# Mutations in an antibody Fv against an Alcaligenaceae phage repressor

The target was a phage repressor from Alcaligenaceae.

Target sequence: MTTLAQRLAEAMAETGVTAADLVRATGAKAPSVHKWVHGLTKNIRGANLVAAARLLRVNEAWLADGKGPKSRSESTIGWPFPDISPEDYARLSEADREDIHALVRLKVSRLSKRDSAKAA

Starting Fv, numbered sequentially along each chain: VH: QVQLQESGPGLVKPSETLSLTCTVSGGSIDDDNHFWGWIRQPPGKGLEWIGSILVTGTTLYNPSLKSRVTISVDTSKNQFSLKMNSMTAADTAVYYCARPGPRSRGGGRPRGGVYFGYWGQGTLVTVSS VL: QSALTQPPSVSGAPGQRVAISCTGSSAINIGNRYIHWYQQLPRTAPKLLIYGNSNRPSGVPDRFSGSQSGTSASLVITGLQPEDEADYFCQSYDRRLNALVFGTGTKVTVL

All structures and binding outcomes described here were computed, and none was measured in an assay.

## VL Asn98Leu

Predicted affinity for the VL Asn98Leu variant went down. In CDR-L3, the asparagine had formed a hydrogen bond with target Lys70, whereas leucine only grazed target Glu10 and Lys70. A nonpolar side chain cannot make that bond and was probably a poor match for these charged neighbours. The starting design remained the parent.

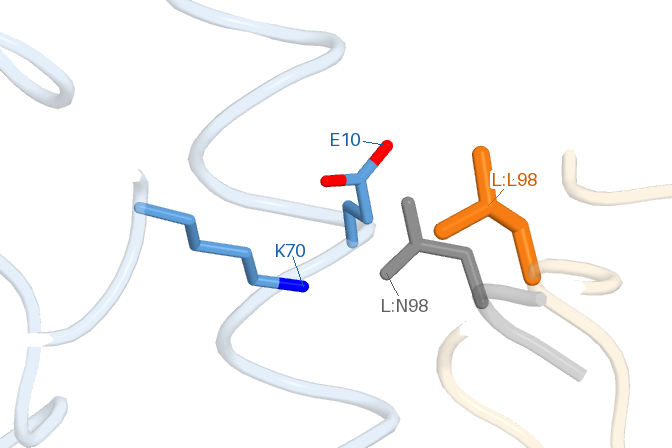
VL Asn98Leu is shown with the old side chain in gray, the new one in orange, and target Glu10 and Lys70 in blue. Throughout, dashed lines are the polar contacts of just the one model drawn; the text goes by what most predictions agree on, which may be fewer bonds.

## VH Val55Pro and VL Leu100Gln

Once VH Val55Pro and VL Leu100Gln were made, the modelled interaction was strengthened. VH position 55, in CDR-H2, had no lasting target contact before or after. In CDR-L3, glutamine replaced an unengaged leucine and hydrogen-bonded to the backbone of target Ala13, while VL Asn98 came to rest against target Glu10. The new bond was a plausible contributor, although neither mutation was tested alone. Both were carried forward.

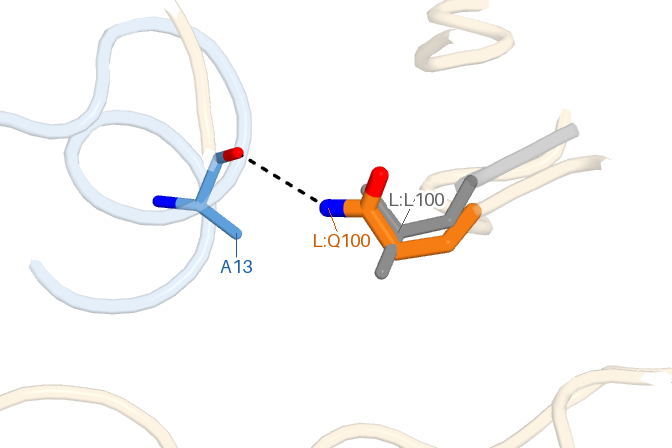
VL Leu100Gln is shown beside target Ala13.

## VH His34Val and VH Val114Ile

With VH His34Val and VH Val114Ile, computed binding was essentially unchanged relative to the parent. The CDR-H1 histidine had touched target Gly16 and Thr18 and hydrogen-bonded to the Val17 backbone; valine kept none of this. In CDR-H3, isoleucine retained contact with target Ala13 and also reached Gly16. The pose shifted, separating VL Tyr93 from target Ala13 and VL Asn98 from target Glu10. The contacts did not explain why these losses cost so little. Neither mutation was kept.

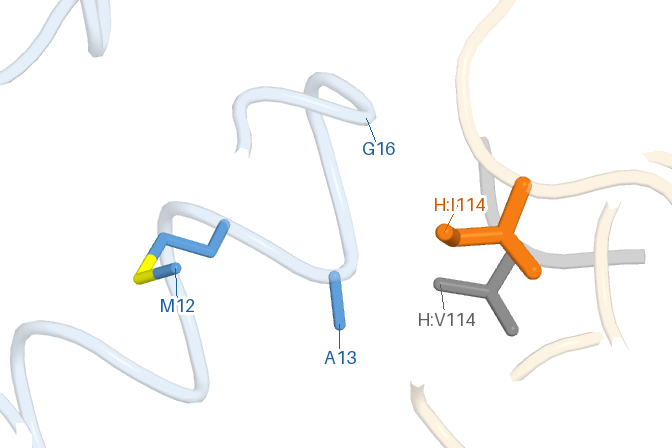
VH Val114Ile is shown with target Met12, Ala13 and Gly16.

## VH Thr56Ser

Predicted affinity for the VH Thr56Ser variant rose. This CDR-H2 threonine had lain against target Val37 and His38, while serine contacted only His38. Serine keeps the hydroxyl but lacks the branching methyl group, which may have let the loop sit more comfortably against the target helix. This design became the parent.

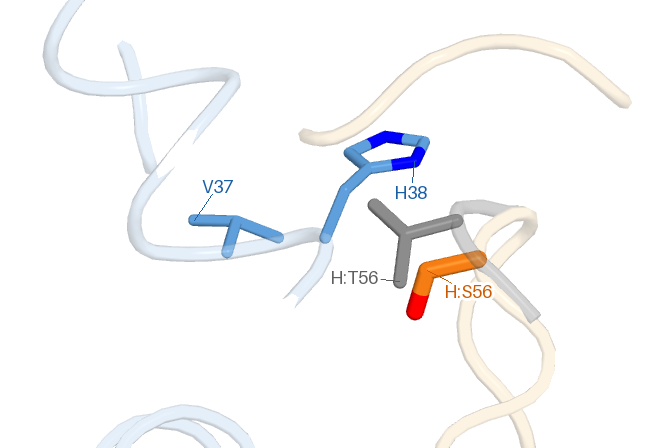
VH Thr56Ser is shown next to target Val37 and His38.

## VH Gly113Arg and VL Gly52Leu

Once VH Gly113Arg and VL Gly52Leu were introduced, the predicted interaction was severely undermined, and the Fv could not be placed reliably on the target. VH Gly113, in CDR-H3, had shared a backbone-to-backbone hydrogen bond with target Thr15, whereas VL Gly52, in CDR-L2, had no persistent contact. This pointed toward the VH mutation without isolating it. Both were discarded.

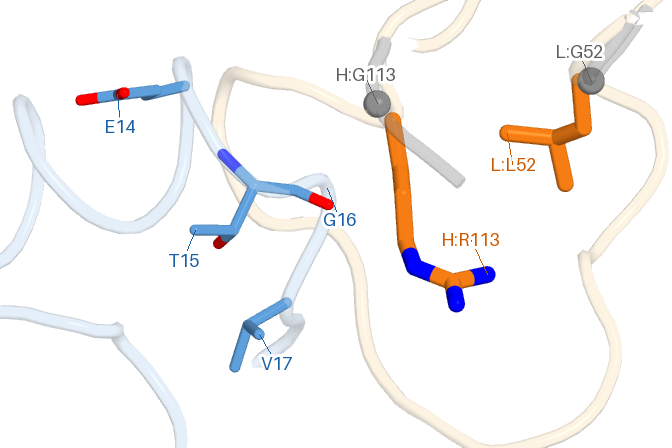
The VH Gly113Arg and VL Gly52Leu variant is laid onto the parent's pose, with target Glu14, Thr15, Gly16 and Val17.

## VH Val114Ile

For VH Val114Ile alone, computed binding was weaker than the parent's. Isoleucine still lay against target Ala13 and added a main-chain hydrogen bond to it, and VH Arg103 reached target Thr18. However, the pose moved and VL Gln100 lost its own bond to the Ala13 backbone, an exchange that appeared unfavorable. Valine was retained.

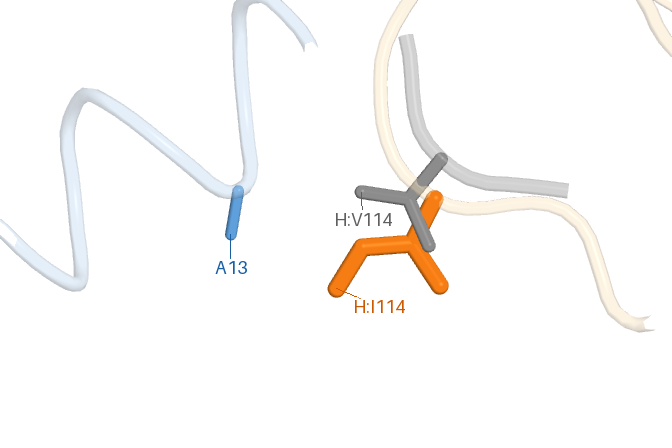
VH Val114Ile is shown at target Ala13, with the parent laid onto the new pose.

## VH Arg103Phe

Predicted affinity for the VH Arg103Phe variant stayed about the same. The CDR-H3 arginine had formed a salt bridge with target Asp21 while sitting near the like charge of target Arg24. Phenylalanine instead leaned on target Thr18. In the shifted pose, VH Arg111 took over both the salt bridge and the proximity to Arg24, which may explain the even result. The parent was kept.

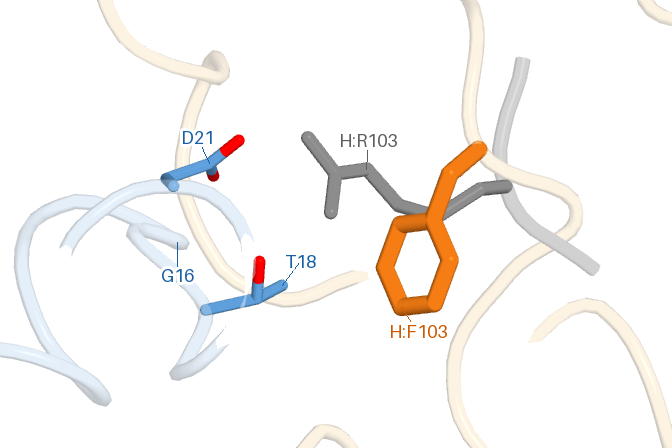
VH Arg103Phe is shown with target Gly16, Thr18 and Asp21.

## VL Tyr93Gln

Once VL Tyr93Gln was made, the modelled interaction was weakened. The CDR-L3 tyrosine had rested against target Glu14, but glutamine only brushed Ala13 and Glu14. VH Val114 gained a backbone bond to target Ala13, yet VL Arg33 lost its salt bridge to target Glu14, and VL Arg95 and Gln100 lost hydrogen bonds to target Ser71 and Ala13, respectively. The aromatic ring probably supported these surrounding contacts, and tyrosine stayed.

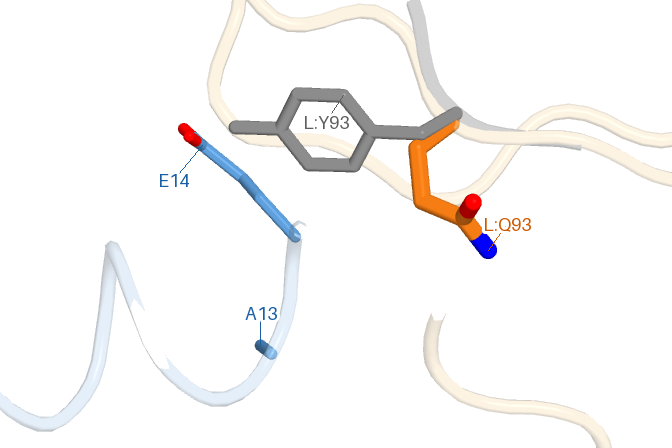
VL Tyr93Gln is shown near target Ala13 and Glu14, with the parent laid onto the new pose.

## VH Pro100Ser

With VH Pro100Ser, computed binding improved relative to the parent. Neither residue at this CDR-H3 position consistently touched the target. Elsewhere, VH Asp32 gained contact with target His38, and VL Arg33 lost its salt bridge to target Glu14. The benefit was presumably indirect, perhaps because removing the proline ring freed the loop backbone. The mutation was carried forward.

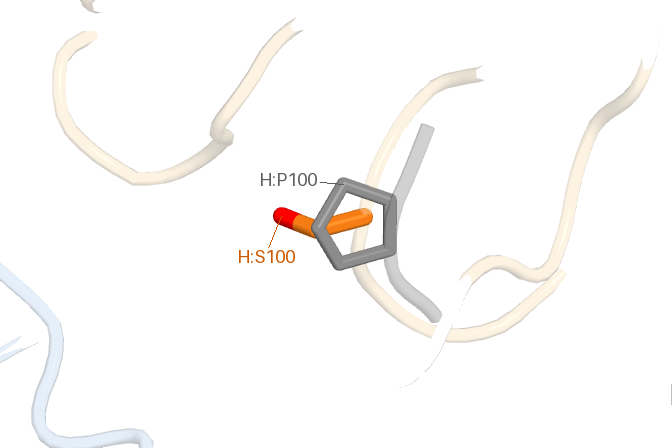
VH Pro100Ser is shown with no target residue close enough to be drawn.

## VH Ser56Ile

Predicted affinity for the VH Ser56Ile variant fell. Isoleucine preserved the contact with target His38, but VH Thr58 left target Gln6 and bonded to the Val37 backbone. VH Arg111 also gained contact with target Thr15 and a bond to the Leu55 backbone. As with threonine, a branched side chain seemed to suit this spot less well than serine, which was retained.

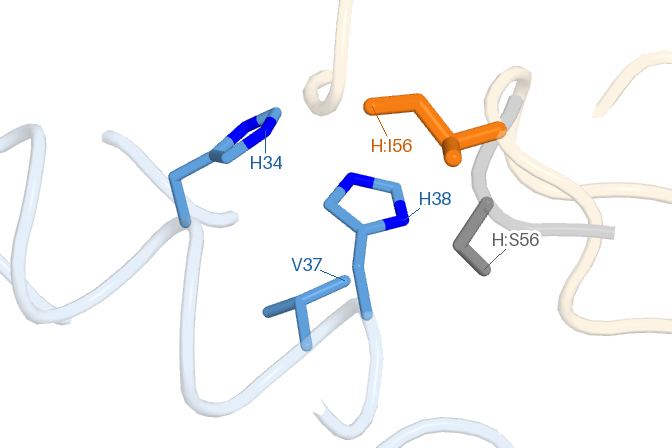
VH Ser56Ile is shown with target His34, Val37 and His38.

## VH Ser56Lys and VH Gly113Ser

Once VH Ser56Lys and VH Gly113Ser were combined, the predicted interaction was greatly weakened. In the parent, VH Ser56 had touched target His38 and VH Gly113 had bonded to target Thr15. The variant gave no dependable binding geometry, so its contacts could not show which mutation was responsible. Neither was kept.

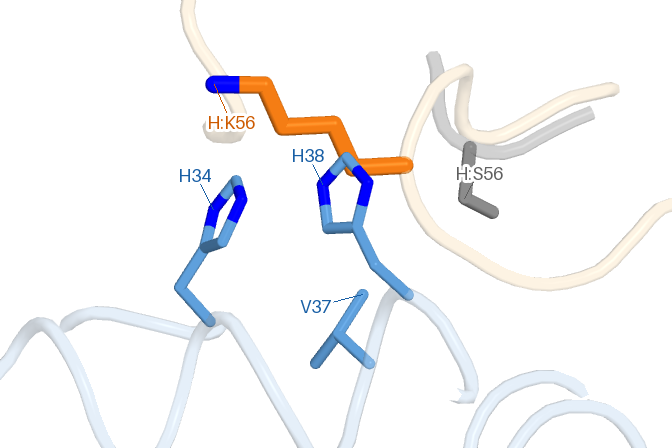
VH Ser56Lys is laid onto the parent's pose beside target His34, Val37 and His38.

## VH Gly113Ser

For VH Gly113Ser alone, computed binding was far weaker than the parent's, again without a credible bound arrangement. This mutation was therefore sufficient for a loss like that of the preceding pair. The backbone bond to target Thr15 may require a close approach or a loop conformation that only glycine readily allows. Glycine was retained.

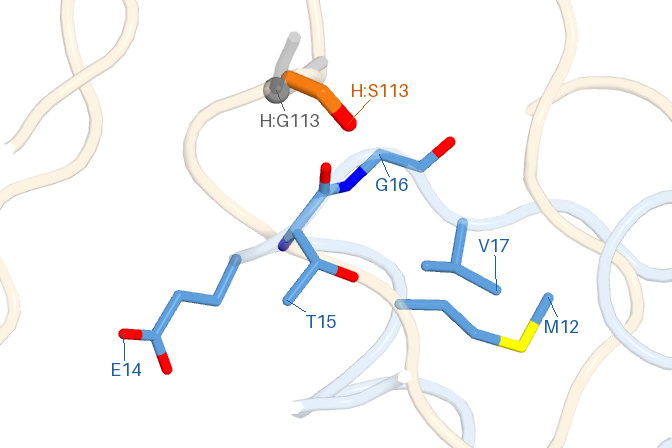
VH Gly113Ser is laid onto the parent's pose near target Glu14, Thr15 and Gly16.

## VH Ser56His and VL Asn32Tyr

Predicted affinity for the variant carrying VH Ser56His and VL Asn32Tyr went down. Histidine maintained the contact with target His38. In CDR-L1, the asparagine had skimmed target Glu14, Thr15 and Arg57, whereas tyrosine met target Thr76, Trp79 and Pro86. The pose shifted and brought VL Arg95 near target Lys70. Repulsion between these positive charges may have contributed, but the mutations' effects could not be separated. Both were dropped.

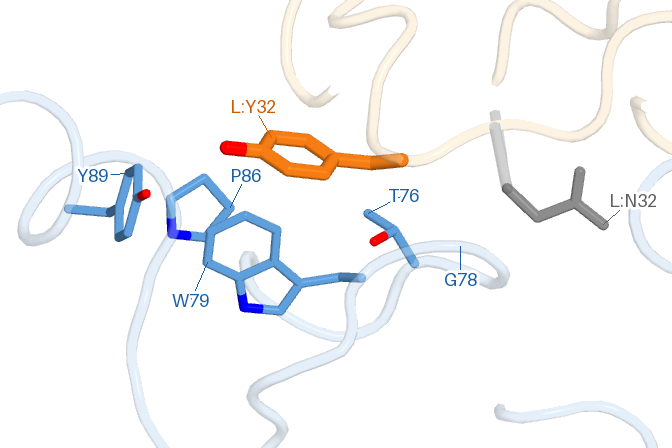
VL Asn32Tyr is shown with target Thr76, Trp79 and Pro86, with the parent laid onto the new pose.

## VH Phe35Val

Once VH Phe35Val was made, the modelled interaction was sharply undermined. The CDR-H1 phenylalanine had covered target Ala9, Met12 and Ala13, a nonpolar patch on a helix. Valine made no stable contact, probably because it was too short to reach. The pose changed, and a restored salt bridge between VL Arg33 and target Glu14 did not compensate. The parent was kept.

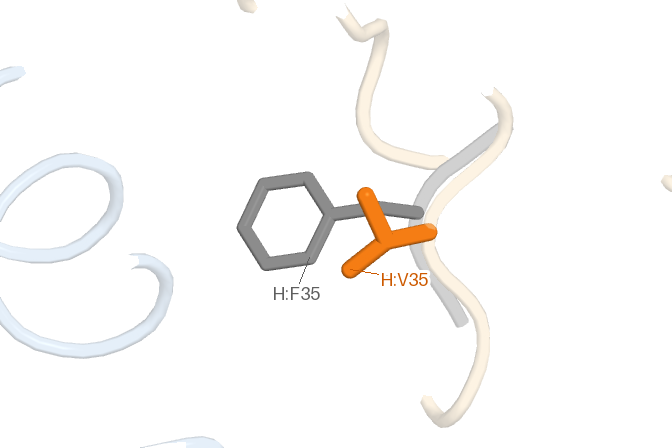
VH Phe35Val is shown with the parent laid onto the new pose and no target residue close enough to be drawn.

## VH Val114Leu

With VH Val114Leu, computed binding was about level with the parent. Leucine contacted target Ala13 as valine had, despite a shift in pose. Since leucine and isoleucine are the same size, the earlier loss with isoleucine alone may have reflected shape more than bulk, although the parents differed. Valine stayed.

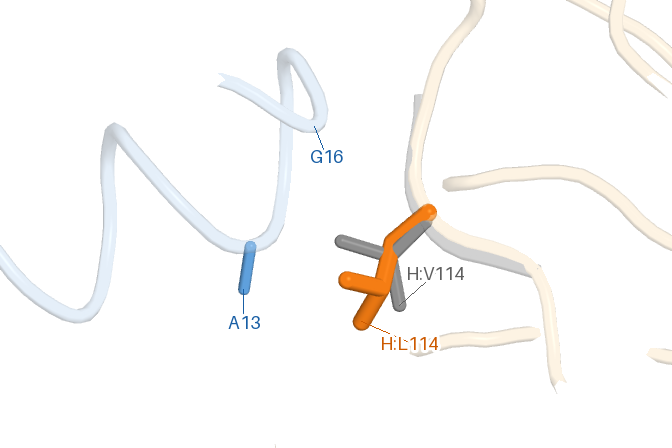
VH Val114Leu is shown near target Ala13 and Gly16, with the parent laid onto the new pose.

## VH Gly113Phe

Predicted affinity for the VH Gly113Phe variant dropped steeply. Where glycine had bonded to the target Thr15 backbone, phenylalanine yielded no trustworthy model of the complex. Small polar and large aromatic replacements had thus fared alike, suggesting that the position had no room for a side chain. The mutation was rejected.

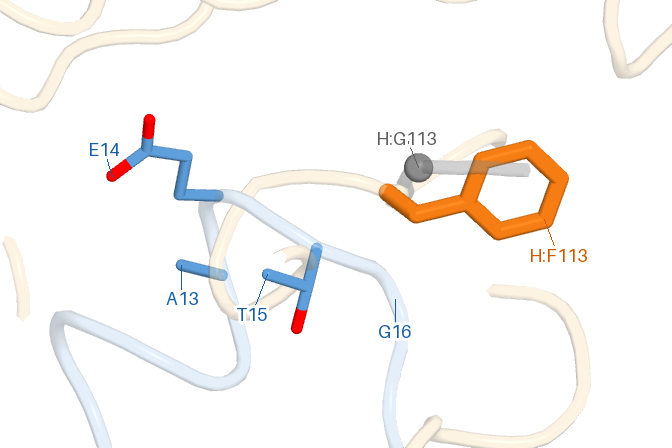
VH Gly113Phe is laid onto the parent's pose with target Ala13, Glu14, Thr15 and Gly16.

## VL Asn98Arg

Once VL Asn98Arg was made, the predicted interaction was preserved at roughly the parent's level. In this parent, the asparagine lay only loosely against target Glu10 and Lys70. Arginine formed a salt bridge with Glu10, but the pose shifted and VL Arg95 approached the like charge of target Lys70, possibly cancelling the gain. The mutation was not adopted.

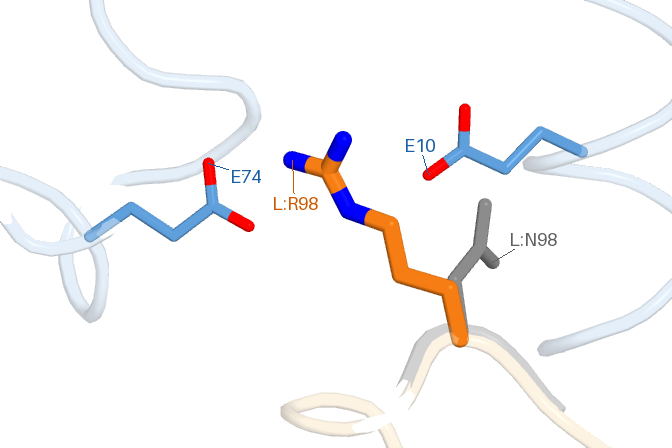
VL Asn98Arg is shown near target Glu10 and Glu74, with the parent laid onto the new pose.

## VH Val55Pro, Thr56Ser and Pro100Ser with VL Leu100Gln

The best design carried these four mutations. It was predicted to bind far better than the starting Fv, and its interface was modelled with confidence.

Final sequence: VH: QVQLQESGPGLVKPSETLSLTCTVSGGSIDDDNHFWGWIRQPPGKGLEWIGSILPSGTTLYNPSLKSRVTISVDTSKNQFSLKMNSMTAADTAVYYCARSGPRSRGGGRPRGGVYFGYWGQGTLVTVSS VL: QSALTQPPSVSGAPGQRVAISCTGSSAINIGNRYIHWYQQLPRTAPKLLIYGNSNRPSGVPDRFSGSQSGTSASLVITGLQPEDEADYFCQSYDRRLNAQVFGTGTKVTVL

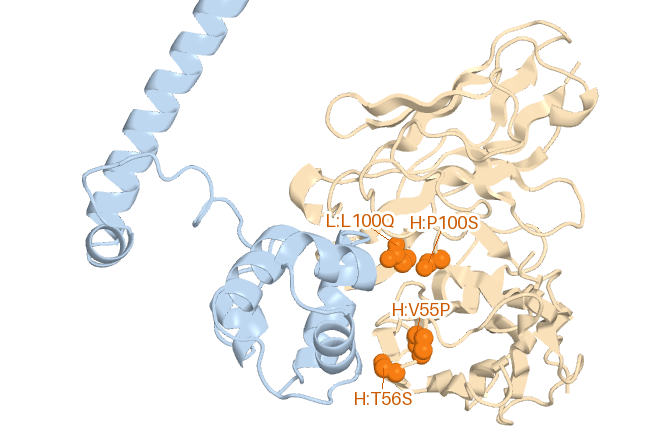
The whole complex is shown with the target in pale blue, the Fv in pale orange and the side chains that differ from the start as orange spheres.

## What the predictions favored

The interface centred on the target stretch from Gln6 to Thr15. The predictions most strongly favored a large nonpolar ring at VH Phe35, over target Ala9, Met12 and Ala13, and glycine at VH position 113, bonded to the target Thr15 backbone. VH Leu54, Leu60 and Val114 added aliphatic contacts along the helix. At target Glu14, aromatic VL Tyr93 was preferred to glutamine, alongside a salt bridge from VL Arg95.

Around this core, the predictions favored polar residues: a small serine at VH position 56 against target His38, and asparagine or arginine at VL position 98 near target Glu10. VL Gln100 supplied a bond to the target Ala13 backbone, though its benefit was seen only together with VH Val55Pro. Serine was also preferred to proline at VH position 100, without steady contact of its own.

The changes to avoid were replacing VH Gly113, shrinking VH Phe35, and introducing a branched residue at VH position 56, isoleucine alone at VH position 114 or leucine at VL position 98. New contacts that came with a shift in pose did not improve predicted binding.